User: What chemical problem does this site on the Holliday junction resolvase from the TACK group of archaea pose for a nanobody?

Reply: It mixes hydrophobic side chains on β-strands with loops rich in lysine, arginine and polar groups. A binder must cover the greasy surface while accommodating the charges around it. All structures and binding effects discussed here are computed, not measured.

User: Here are the sequences, each numbered sequentially rather than by an antibody scheme.

Target: MPNTRYRKGYRFEVRVRKFLEGLGYKVFRSAGSKPLDLIAFSRDRIFFIECKVRVNRSTLKRSGSRIIELARGTNAKPLIAFRDENNKIRFYDPVENREYTIPYIRSIDKYI

Starting nanobody: EVQLVESGGGLVQAGGSLRLSCVASGITIGNHLVAWYRQPPGNERDWVATIIKIYIFYADSVKGRFTVSRDNAKNTLYLQMNSLEPEDTATYYCWDNNRNIWGQGTLVTVSS

The predicted pose of the binder on its target:
Amino acid sequence: MPNTRYRKGYRFEVRVRKFLEGLGYKVFRSAGSKPLDLIAFSRDRIFFIECKVRVNRSTLKRSGSRIIELARGTNAKPLIAFRDENNKIRFYDPVENREYTIPYIRSIDKYI
Amino acid sequence: EVQLVESGGGLVQAGGSLRLSCVASGITIGNHLVAWYRQPPGNERDWVATIIKIYIFYADSVKGRFTVSRDNAKNTLYLQMNSLEPEDTATYYCWDNNRNIWGQGTLVTVSS
């Protein structure tokens, strides 16, 4: 069994995946040694998502720089998913340095 | 002018293999999200597989049988289809997310 810290990270990632699927996105974990946690996409939107259970300014800056580089050369929007003080899932946009709200996709099943 | 052209479809017996190609012109597909879809006769278009940068994702129904690859020098997306089943019978389309462009499709028929 994974240790408690590993299990918390995995469970948060699963929560984020389920949250995004509920918004209508196809969501996948990256495989193997690849540094990206999740990719979410629909017909017209693509997100590269790093999942962090806890964040501070240093974590956001470091993870932000990494996820921006991973998205370079693509039309994916890099985001950091984190848990706020009320245990809600939030997303940070490291390019615009602000919180981001992921839109609901009503017609995703027609093309994805 | 911008277009995607699929080829390589045809009639094949169950258990057989086919390789589909999707050649892009007027755009560079590069690291952008490009995907394979299929439309079985009388049914809606279904997602098959997606590639973005180095990340590749498959529908559960094709995992282990289909392989996506991209040749950026030829601006071409490939779908290698192995262990074909009659349920794989469909018109196969490629799609470029960045420009929201579809090809005309190539018909694959898998006989029992």
């Amino acid at each position: 069994m994974p240790n408690t810290r590993y299990r918390k990270g995995y469970r948060f990632e699963v929560r984020v995946r389920k949250f995004l699927e509920g918004l209508g996105y196809k969501v996948f974990r990256s495989a193997g040694s690849k540094p990206l946690d999740l990719i979410a996409f629909s017909r017209d939107r693509i997100f590269f998502i790093e999942c962090k259970v806890r964040v501070n300014r240093s974590t956001l800056k470091r993870s932000g720089s990494r996820i921006i580089e991973l998205a370079r050369g693509t039309n994916a929007k890099p985001l950091i998913a984190f848990r706020d003080e009320n245990n809600k899932i939030r997303f940070y946009d490291p390019v615009e340095n602000r919180e981001y709200t992921i839109p609901y996709i009503r017609s995703i099943d027609k093309y994805i | 002018e911008v277009q995607l052209v699929e080829s390589g479809g045809g009639l094949v017996q169950a258990g057989g293999s086919l390789r589909l190609s999707c050649v892009a012109s007027g755009i560079t597909i590069g690291n952008h999200l490009v995907a394979w879809y299929r439309q079985p006769p009388g049914n809606e278009r279904d997602w098959v597989a997606t590639i973005i940068k180095i990340y590749i994702f498959y529908a559960d129904s094709v995992k282990g049988r289909f392989t996506v690859s991209r040749d950026n020098a030829k601006n071409t997306l490939y779908l290698q289809m192995n262990s074909l089943e009659p349920e794989d019978t469909a018109t196969y389309y490629c799609w470029d997310n960045n420009r929201n462009i579809w090809g005309q499709g190539t018909l694959v028929t898998v006989s029992s």

The starting nanobody is our reference until a design improves on it. What happens on changing its tyrosine 55 to leucine?

Reply: Predicted affinity is essentially unchanged, so the reference stays. Tyr55, in CDR2, lies against the target's Ser30, Lys34, Leu36, Ile39 and Phe48. Leucine keeps only Leu36 and adds Leu70, while binder Thr50 loses target Phe41. The shrinking contacts do not explain the even result, though a different hydrophobic side chain seems acceptable here.

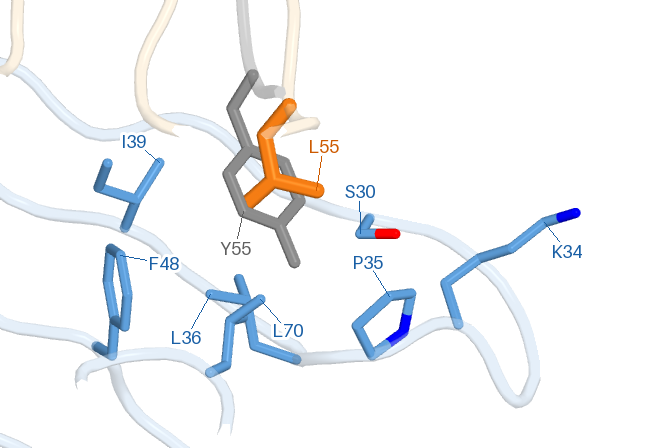
Tyrosine 55 to leucine near target Lys34, Leu36, Ile39 and Leu70, with the old side chain gray, the new one orange and target residues blue. Only one of the repeated predictions is pictured each time, with dashes for its possible hydrogen bonds; the text goes by what most predictions agree on, which may be fewer bonds.

User: What about isoleucine 52 to aspartate?

Reply: Predicted affinity decreases sharply. Ile52, also in CDR2, nestles among the target's Ile46, Phe48 and Thr74. The design has no reliable docking, but a likely reason is the cost of stripping water from a carboxylate in such hydrophobic surroundings.

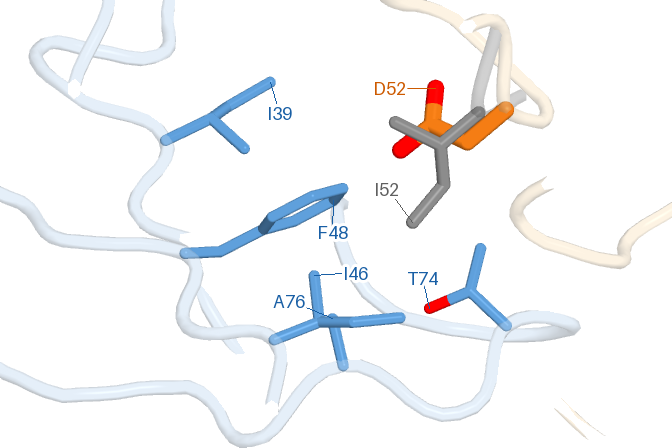
Isoleucine 52 to aspartate, overlaid on the reference pose, with target Ile46, Phe48 and Thr74.

User: And asparagine 97 to aspartate?

Reply: This is expected to reduce affinity greatly. In CDR3, Asn97 hydrogen-bonds to the target's Arg43 backbone and Asn75, and touches Ile46. With aspartate, the binding geometry becomes uncertain. Its shape is similar, but it cannot donate a hydrogen bond, which may matter more than any attraction to nearby arginines.

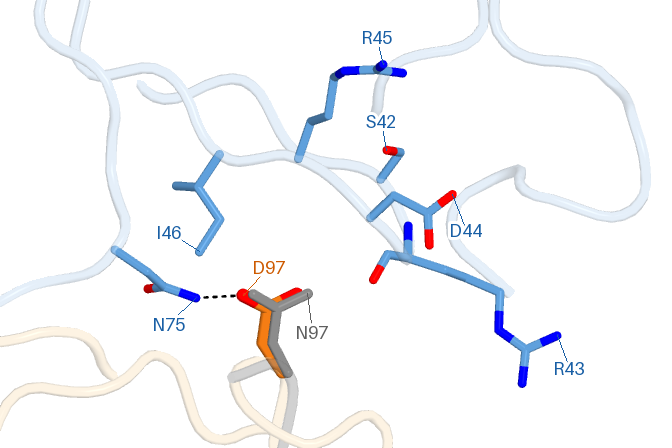
Asparagine 97 to aspartate beside target Arg43, Ile46 and Asn75.

User: How does lysine 53 to tyrosine fare together with asparagine 100 to tyrosine?

Reply: The pair brings a large decrease in predicted affinity. Lys53 in CDR2 hydrogen-bonds to the backbone of target Leu70 and Arg72 and rests against Thr74, while Asn100 in CDR3 only grazes target Arg43. No dependable complex emerges. Losing an amine suited to backbone carbonyls could be costly, but the two effects cannot be separated.

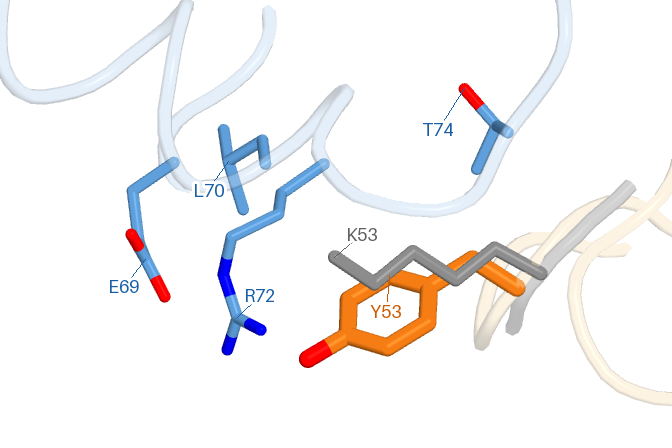
Lysine 53 to tyrosine near target Glu69, Leu70, Arg72 and Thr74.

User: What does isoleucine 54 to proline do?

Reply: It is expected to reduce affinity substantially. Ile54 in CDR2 touches target Lys34 and hydrogen-bonds to it through its own backbone. Proline has no backbone NH and restricts the loop's shape, and either could explain why this design cannot be placed with confidence.

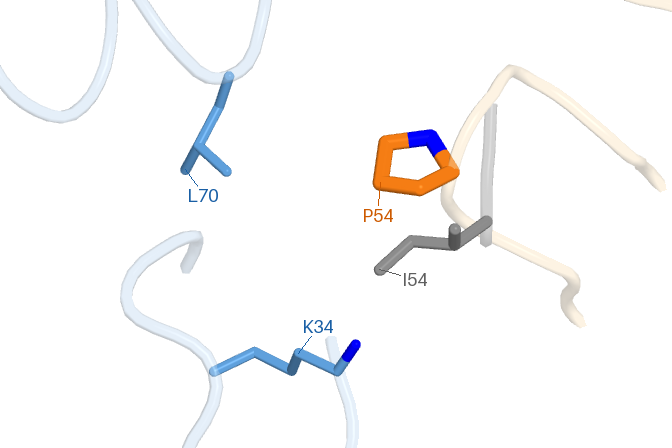
Isoleucine 54 to proline with target Lys34 and Leu70.

User: And leucine 33 to valine?

Reply: Predicted affinity decreases. Leu33 in CDR1 meets the target's Phe41 and Ile46 on the hydrophobic strands. The valine design's placement is doubtful, perhaps because the shorter side chain cannot reach as far.

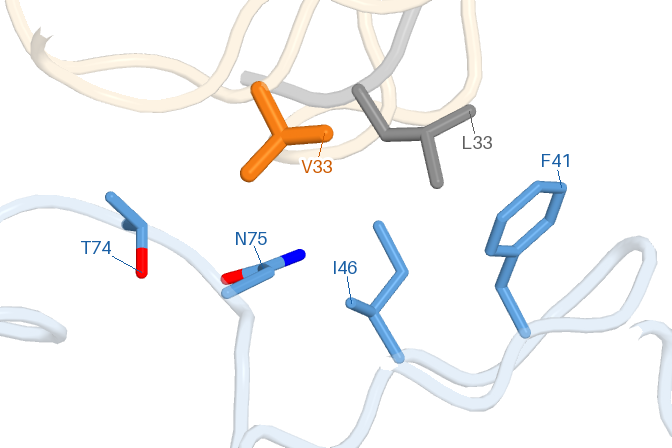
Leucine 33 to valine facing target Phe41 and Ile46.

User: What is the effect of isoleucine 52 to leucine?

Reply: There is a steep decrease in predicted affinity, with no trustworthy pose. Leucine matches isoleucine in size and hydrophobicity but branches farther from the backbone. Together with the aspartate result, this suggests that the space by target Ile46, Phe48 and Thr74 demands a particular shape as well as nonpolar chemistry.

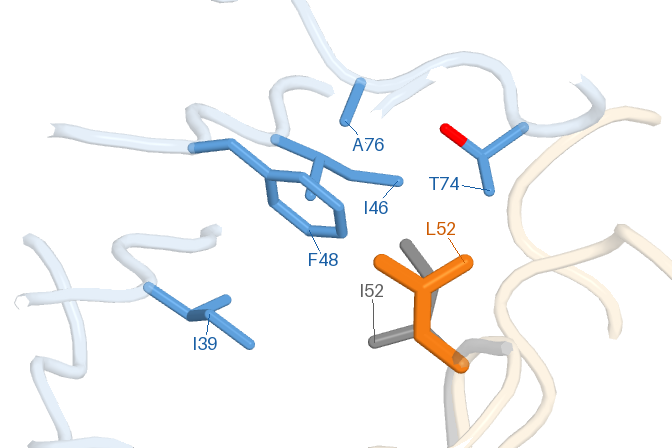
Isoleucine 52 to leucine, superimposed on the reference pose, with target Ile39, Ile46, Phe48 and Thr74.

User: What about threonine 50 to serine with tryptophan 95 to asparagine?

Reply: Together they are expected to reduce affinity markedly. Thr50 in CDR2 touches target Phe41, and Trp95 in CDR3 lies against target Arg43. The design finds no convincing position on the target. Both substitutions remove nonpolar surface, a methyl group and an indole ring respectively, so either could be responsible.

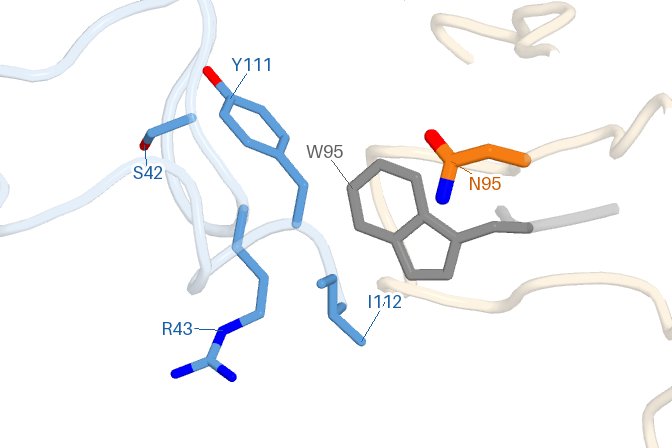
Tryptophan 95 to asparagine near target Ser42, Arg43, Tyr111 and Ile112.

User: And isoleucine 52 to asparagine with tyrosine 55 to phenylalanine?

Reply: Predicted affinity decreases greatly, and the docking is unresolved. Asparagine would bring a polar amide to the target's Ile46 and Phe48, while phenylalanine removes a hydroxyl from the ring beside target Lys34 and Leu36. The earlier designs make position 52 the likelier cause, though this pair cannot establish that.

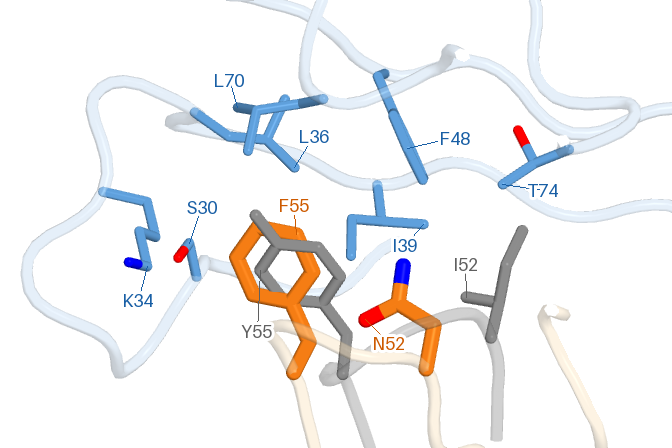
Isoleucine 52 to asparagine and tyrosine 55 to phenylalanine amid target Lys34, Leu36, Ile39, Phe48 and Thr74.

User: What happens with asparagine 97 to glutamine?

Reply: Predicted affinity increases greatly, and this design becomes the reference. Gln97 keeps the hydrogen bond to the target's Arg43 backbone and the contact with Ile46. It adds a bond to the Ser42 backbone and nestles against Arg43, although the bond to Asn75 is absent here. Binder Trp95 also gains target Phe41. The extra methylene probably lets the amide, which can still donate hydrogen bonds, reach the target's main chain more comfortably.

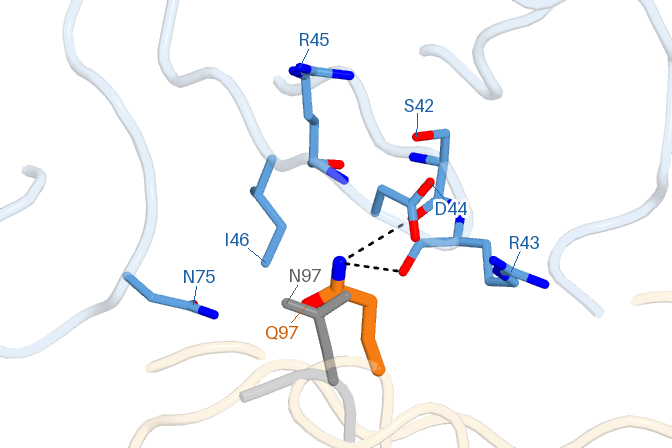
Asparagine 97 to glutamine with target Ser42, Arg43, Ile46 and Asn75.

User: How about glycine 30 to glutamate with asparagine 98 to arginine?

Reply: The combination is expected to enhance affinity, so both join Gln97 in the reference. Binder position 30, in CDR1, has no persistent target contact before or after. In CDR3, Arg98 rests against target Asn75, where Asn98 makes a hydrogen bond. Binder Asn31 gains target Gly73 and Thr74, while binder Lys53 loses a bond to the target's Glu69 backbone and binder Tyr55 loses target Phe48. Better coverage of the loop around Asn75 may help, but neither substitution can take sole credit.

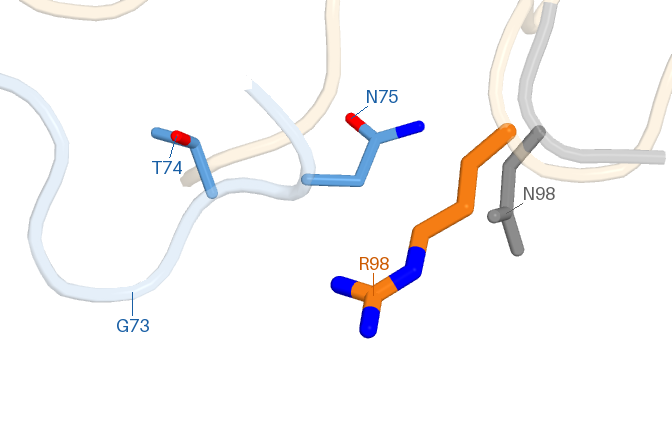
Asparagine 98 to arginine beside target Gly73, Thr74 and Asn75.

User: And glutamine 97 to arginine with arginine 98 to asparagine?

Reply: A large decrease in predicted affinity follows. In the current reference, Gln97 bonds to target Asn75 as well as the Ser42 and Arg43 backbone. Arg97 keeps target Ile46 but bonds instead to the backbone of Asp44 and Arg45, and Asn98 only skims target Asn75. Binder Trp102 gains target Ile112, but binder Trp95 loses target Arg43 and binder Asn31 loses target Thr74. Arginine may be too long or too positive for position 97, though the change at 98 could share the blame.

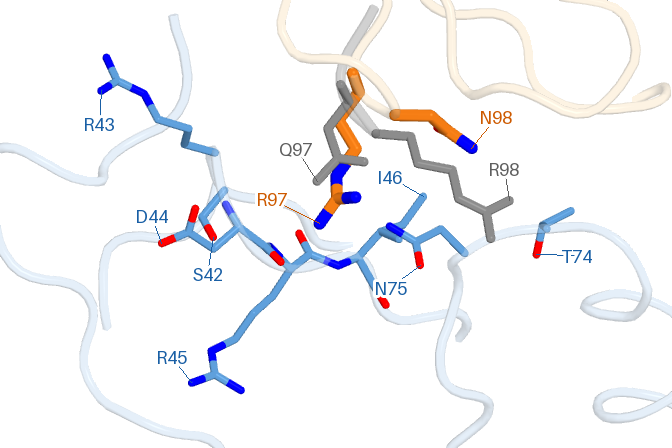
Glutamine 97 to arginine and arginine 98 to asparagine near target Arg43, Asp44, Arg45 and Asn75.

User: What does arginine 98 to threonine do?

Reply: It is expected to reduce affinity. Threonine hardly reaches target Asn75, against which Arg98 rests. Since asparagine also makes little contact in the previous design, length seems useful here.

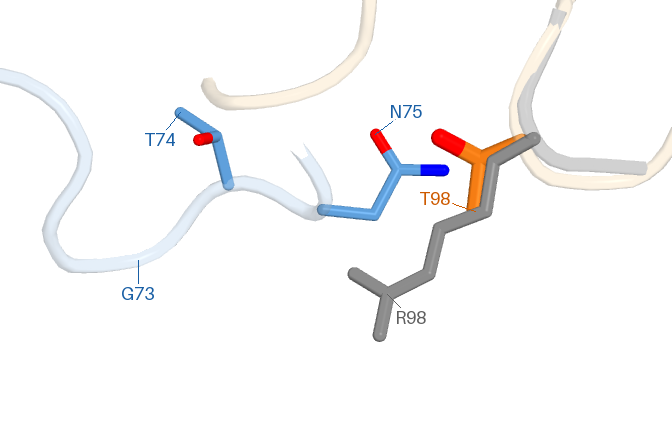
Arginine 98 to threonine with target Gly73, Thr74 and Asn75.

User: And lysine 53 to asparagine?

Reply: Predicted affinity decreases. In this reference, Lys53 bonds to the target's Arg72 backbone and touches Thr74. Asparagine gives up both for a bond to the Leu70 backbone. A flexible, positively charged side chain probably suits this helix end, where carbonyls are typically exposed, better than a short amide or the earlier tyrosine.

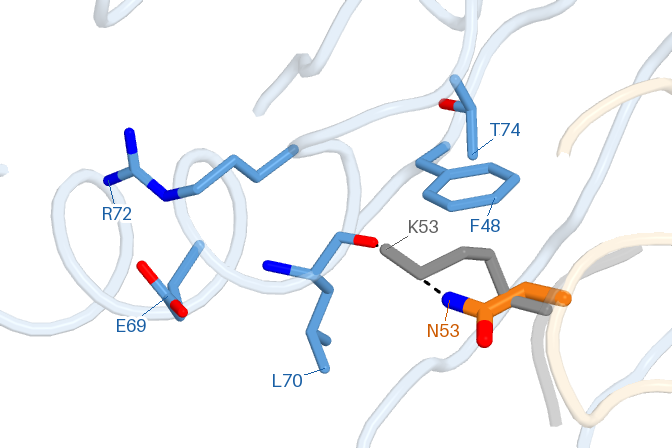
Lysine 53 to asparagine near target Leu70, Arg72 and Thr74.

User: What about tyrosine 55 to phenylalanine on its own?

Reply: Predicted affinity holds about level, and the reference keeps tyrosine. Phenylalanine retains the target's Lys34, Leu36 and Ile39, trading Ser30 for Leu70. The hydroxyl appears dispensable, which supports suspecting position 52 in the earlier pair, although the reference has since changed.

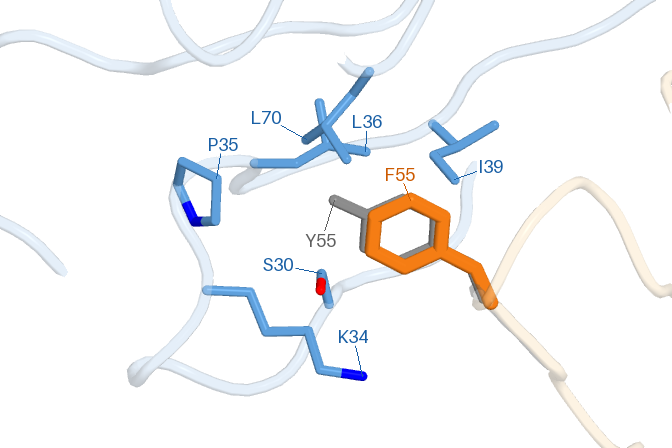
Tyrosine 55 to phenylalanine among target Ser30, Lys34, Leu36, Ile39 and Leu70.

User: How does leucine 33 to tryptophan fare?

Reply: This is expected to reduce affinity severely, and no credible binding arrangement emerges. The indole is probably too bulky for leucine's place against target Phe41 and Ile46. With valine also unfavorable, the space seems to suit a medium-sized side chain.

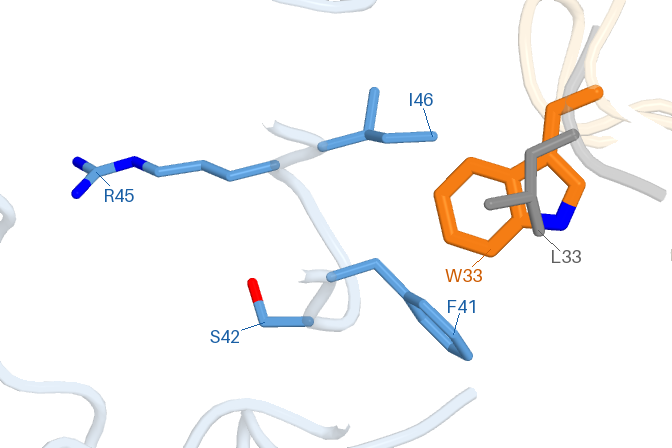
Leucine 33 to tryptophan by target Phe41 and Ile46.

User: And phenylalanine 57 to glycine?

Reply: Predicted affinity increases, making this the new reference. Phe57 in CDR2 contacts target Phe28 and Ile39, whereas glycine only brushes Phe28. However, binder Thr50 gains target Phe28 and Phe41, and framework Trp47 gains target Phe41, while binder Asn31 loses target Thr74. Removing the ring may let its neighbors settle closer to the strands.

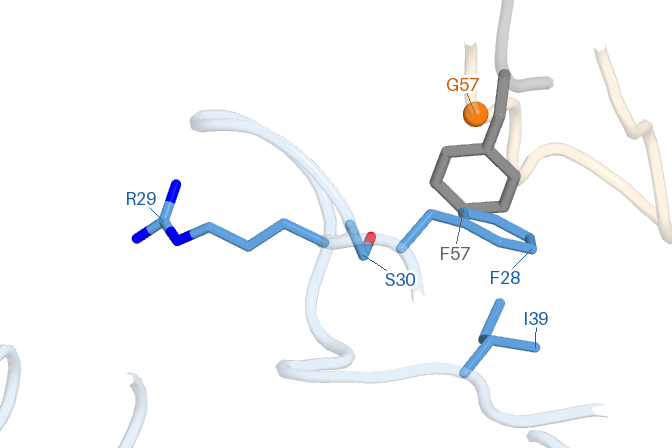
Phenylalanine 57 to glycine near target Phe28 and Ile39.

User: Which design is best overall?

Reply: That last one, which combines glycine 30 to glutamate, phenylalanine 57 to glycine, asparagine 97 to glutamine and asparagine 98 to arginine. Its predicted affinity is far above the starting nanobody's, and its interface is modelled with confidence.

Final nanobody: EVQLVESGGGLVQAGGSLRLSCVASGITIENHLVAWYRQPPGNERDWVATIIKIYIGYADSVKGRFTVSRDNAKNTLYLQMNSLEPEDTATYYCWDQRRNIWGQGTLVTVSS

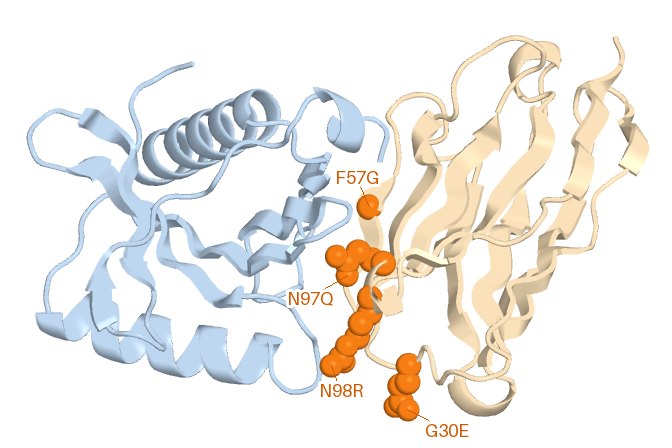
The final complex, with the target pale blue, the binder pale orange and side chains that differ from the start as orange spheres.

User: So what does this target want from a binder?

Reply: The predictions favor closely fitted hydrophobic contacts bordered by hydrogen bonds to the target's backbone. Binder Leu33 and Ile52 cover the patch formed by target Ile39, Phe41, Ile46 and Phe48. Binder Trp47, Thr50 and Trp95 also meet target Phe41, though their individual contributions are untested. Binder position 55 accepts tyrosine, phenylalanine or leucine, and position 57 does better with glycine than phenylalanine.

At the edges, the predictions favor binder Gln97 for the backbone of target Ser42 and Arg43, binder Lys53 for that of target Leu70 and Arg72, and a long side chain such as binder Arg98 against target Asn75. Binder Glu30 has no demonstrated role of its own.

They argue against polar or differently branched residues at binder position 52, smaller or much larger ones at 33, proline at 54, aspartate at 97, and shortening the side chains at 53 or 98.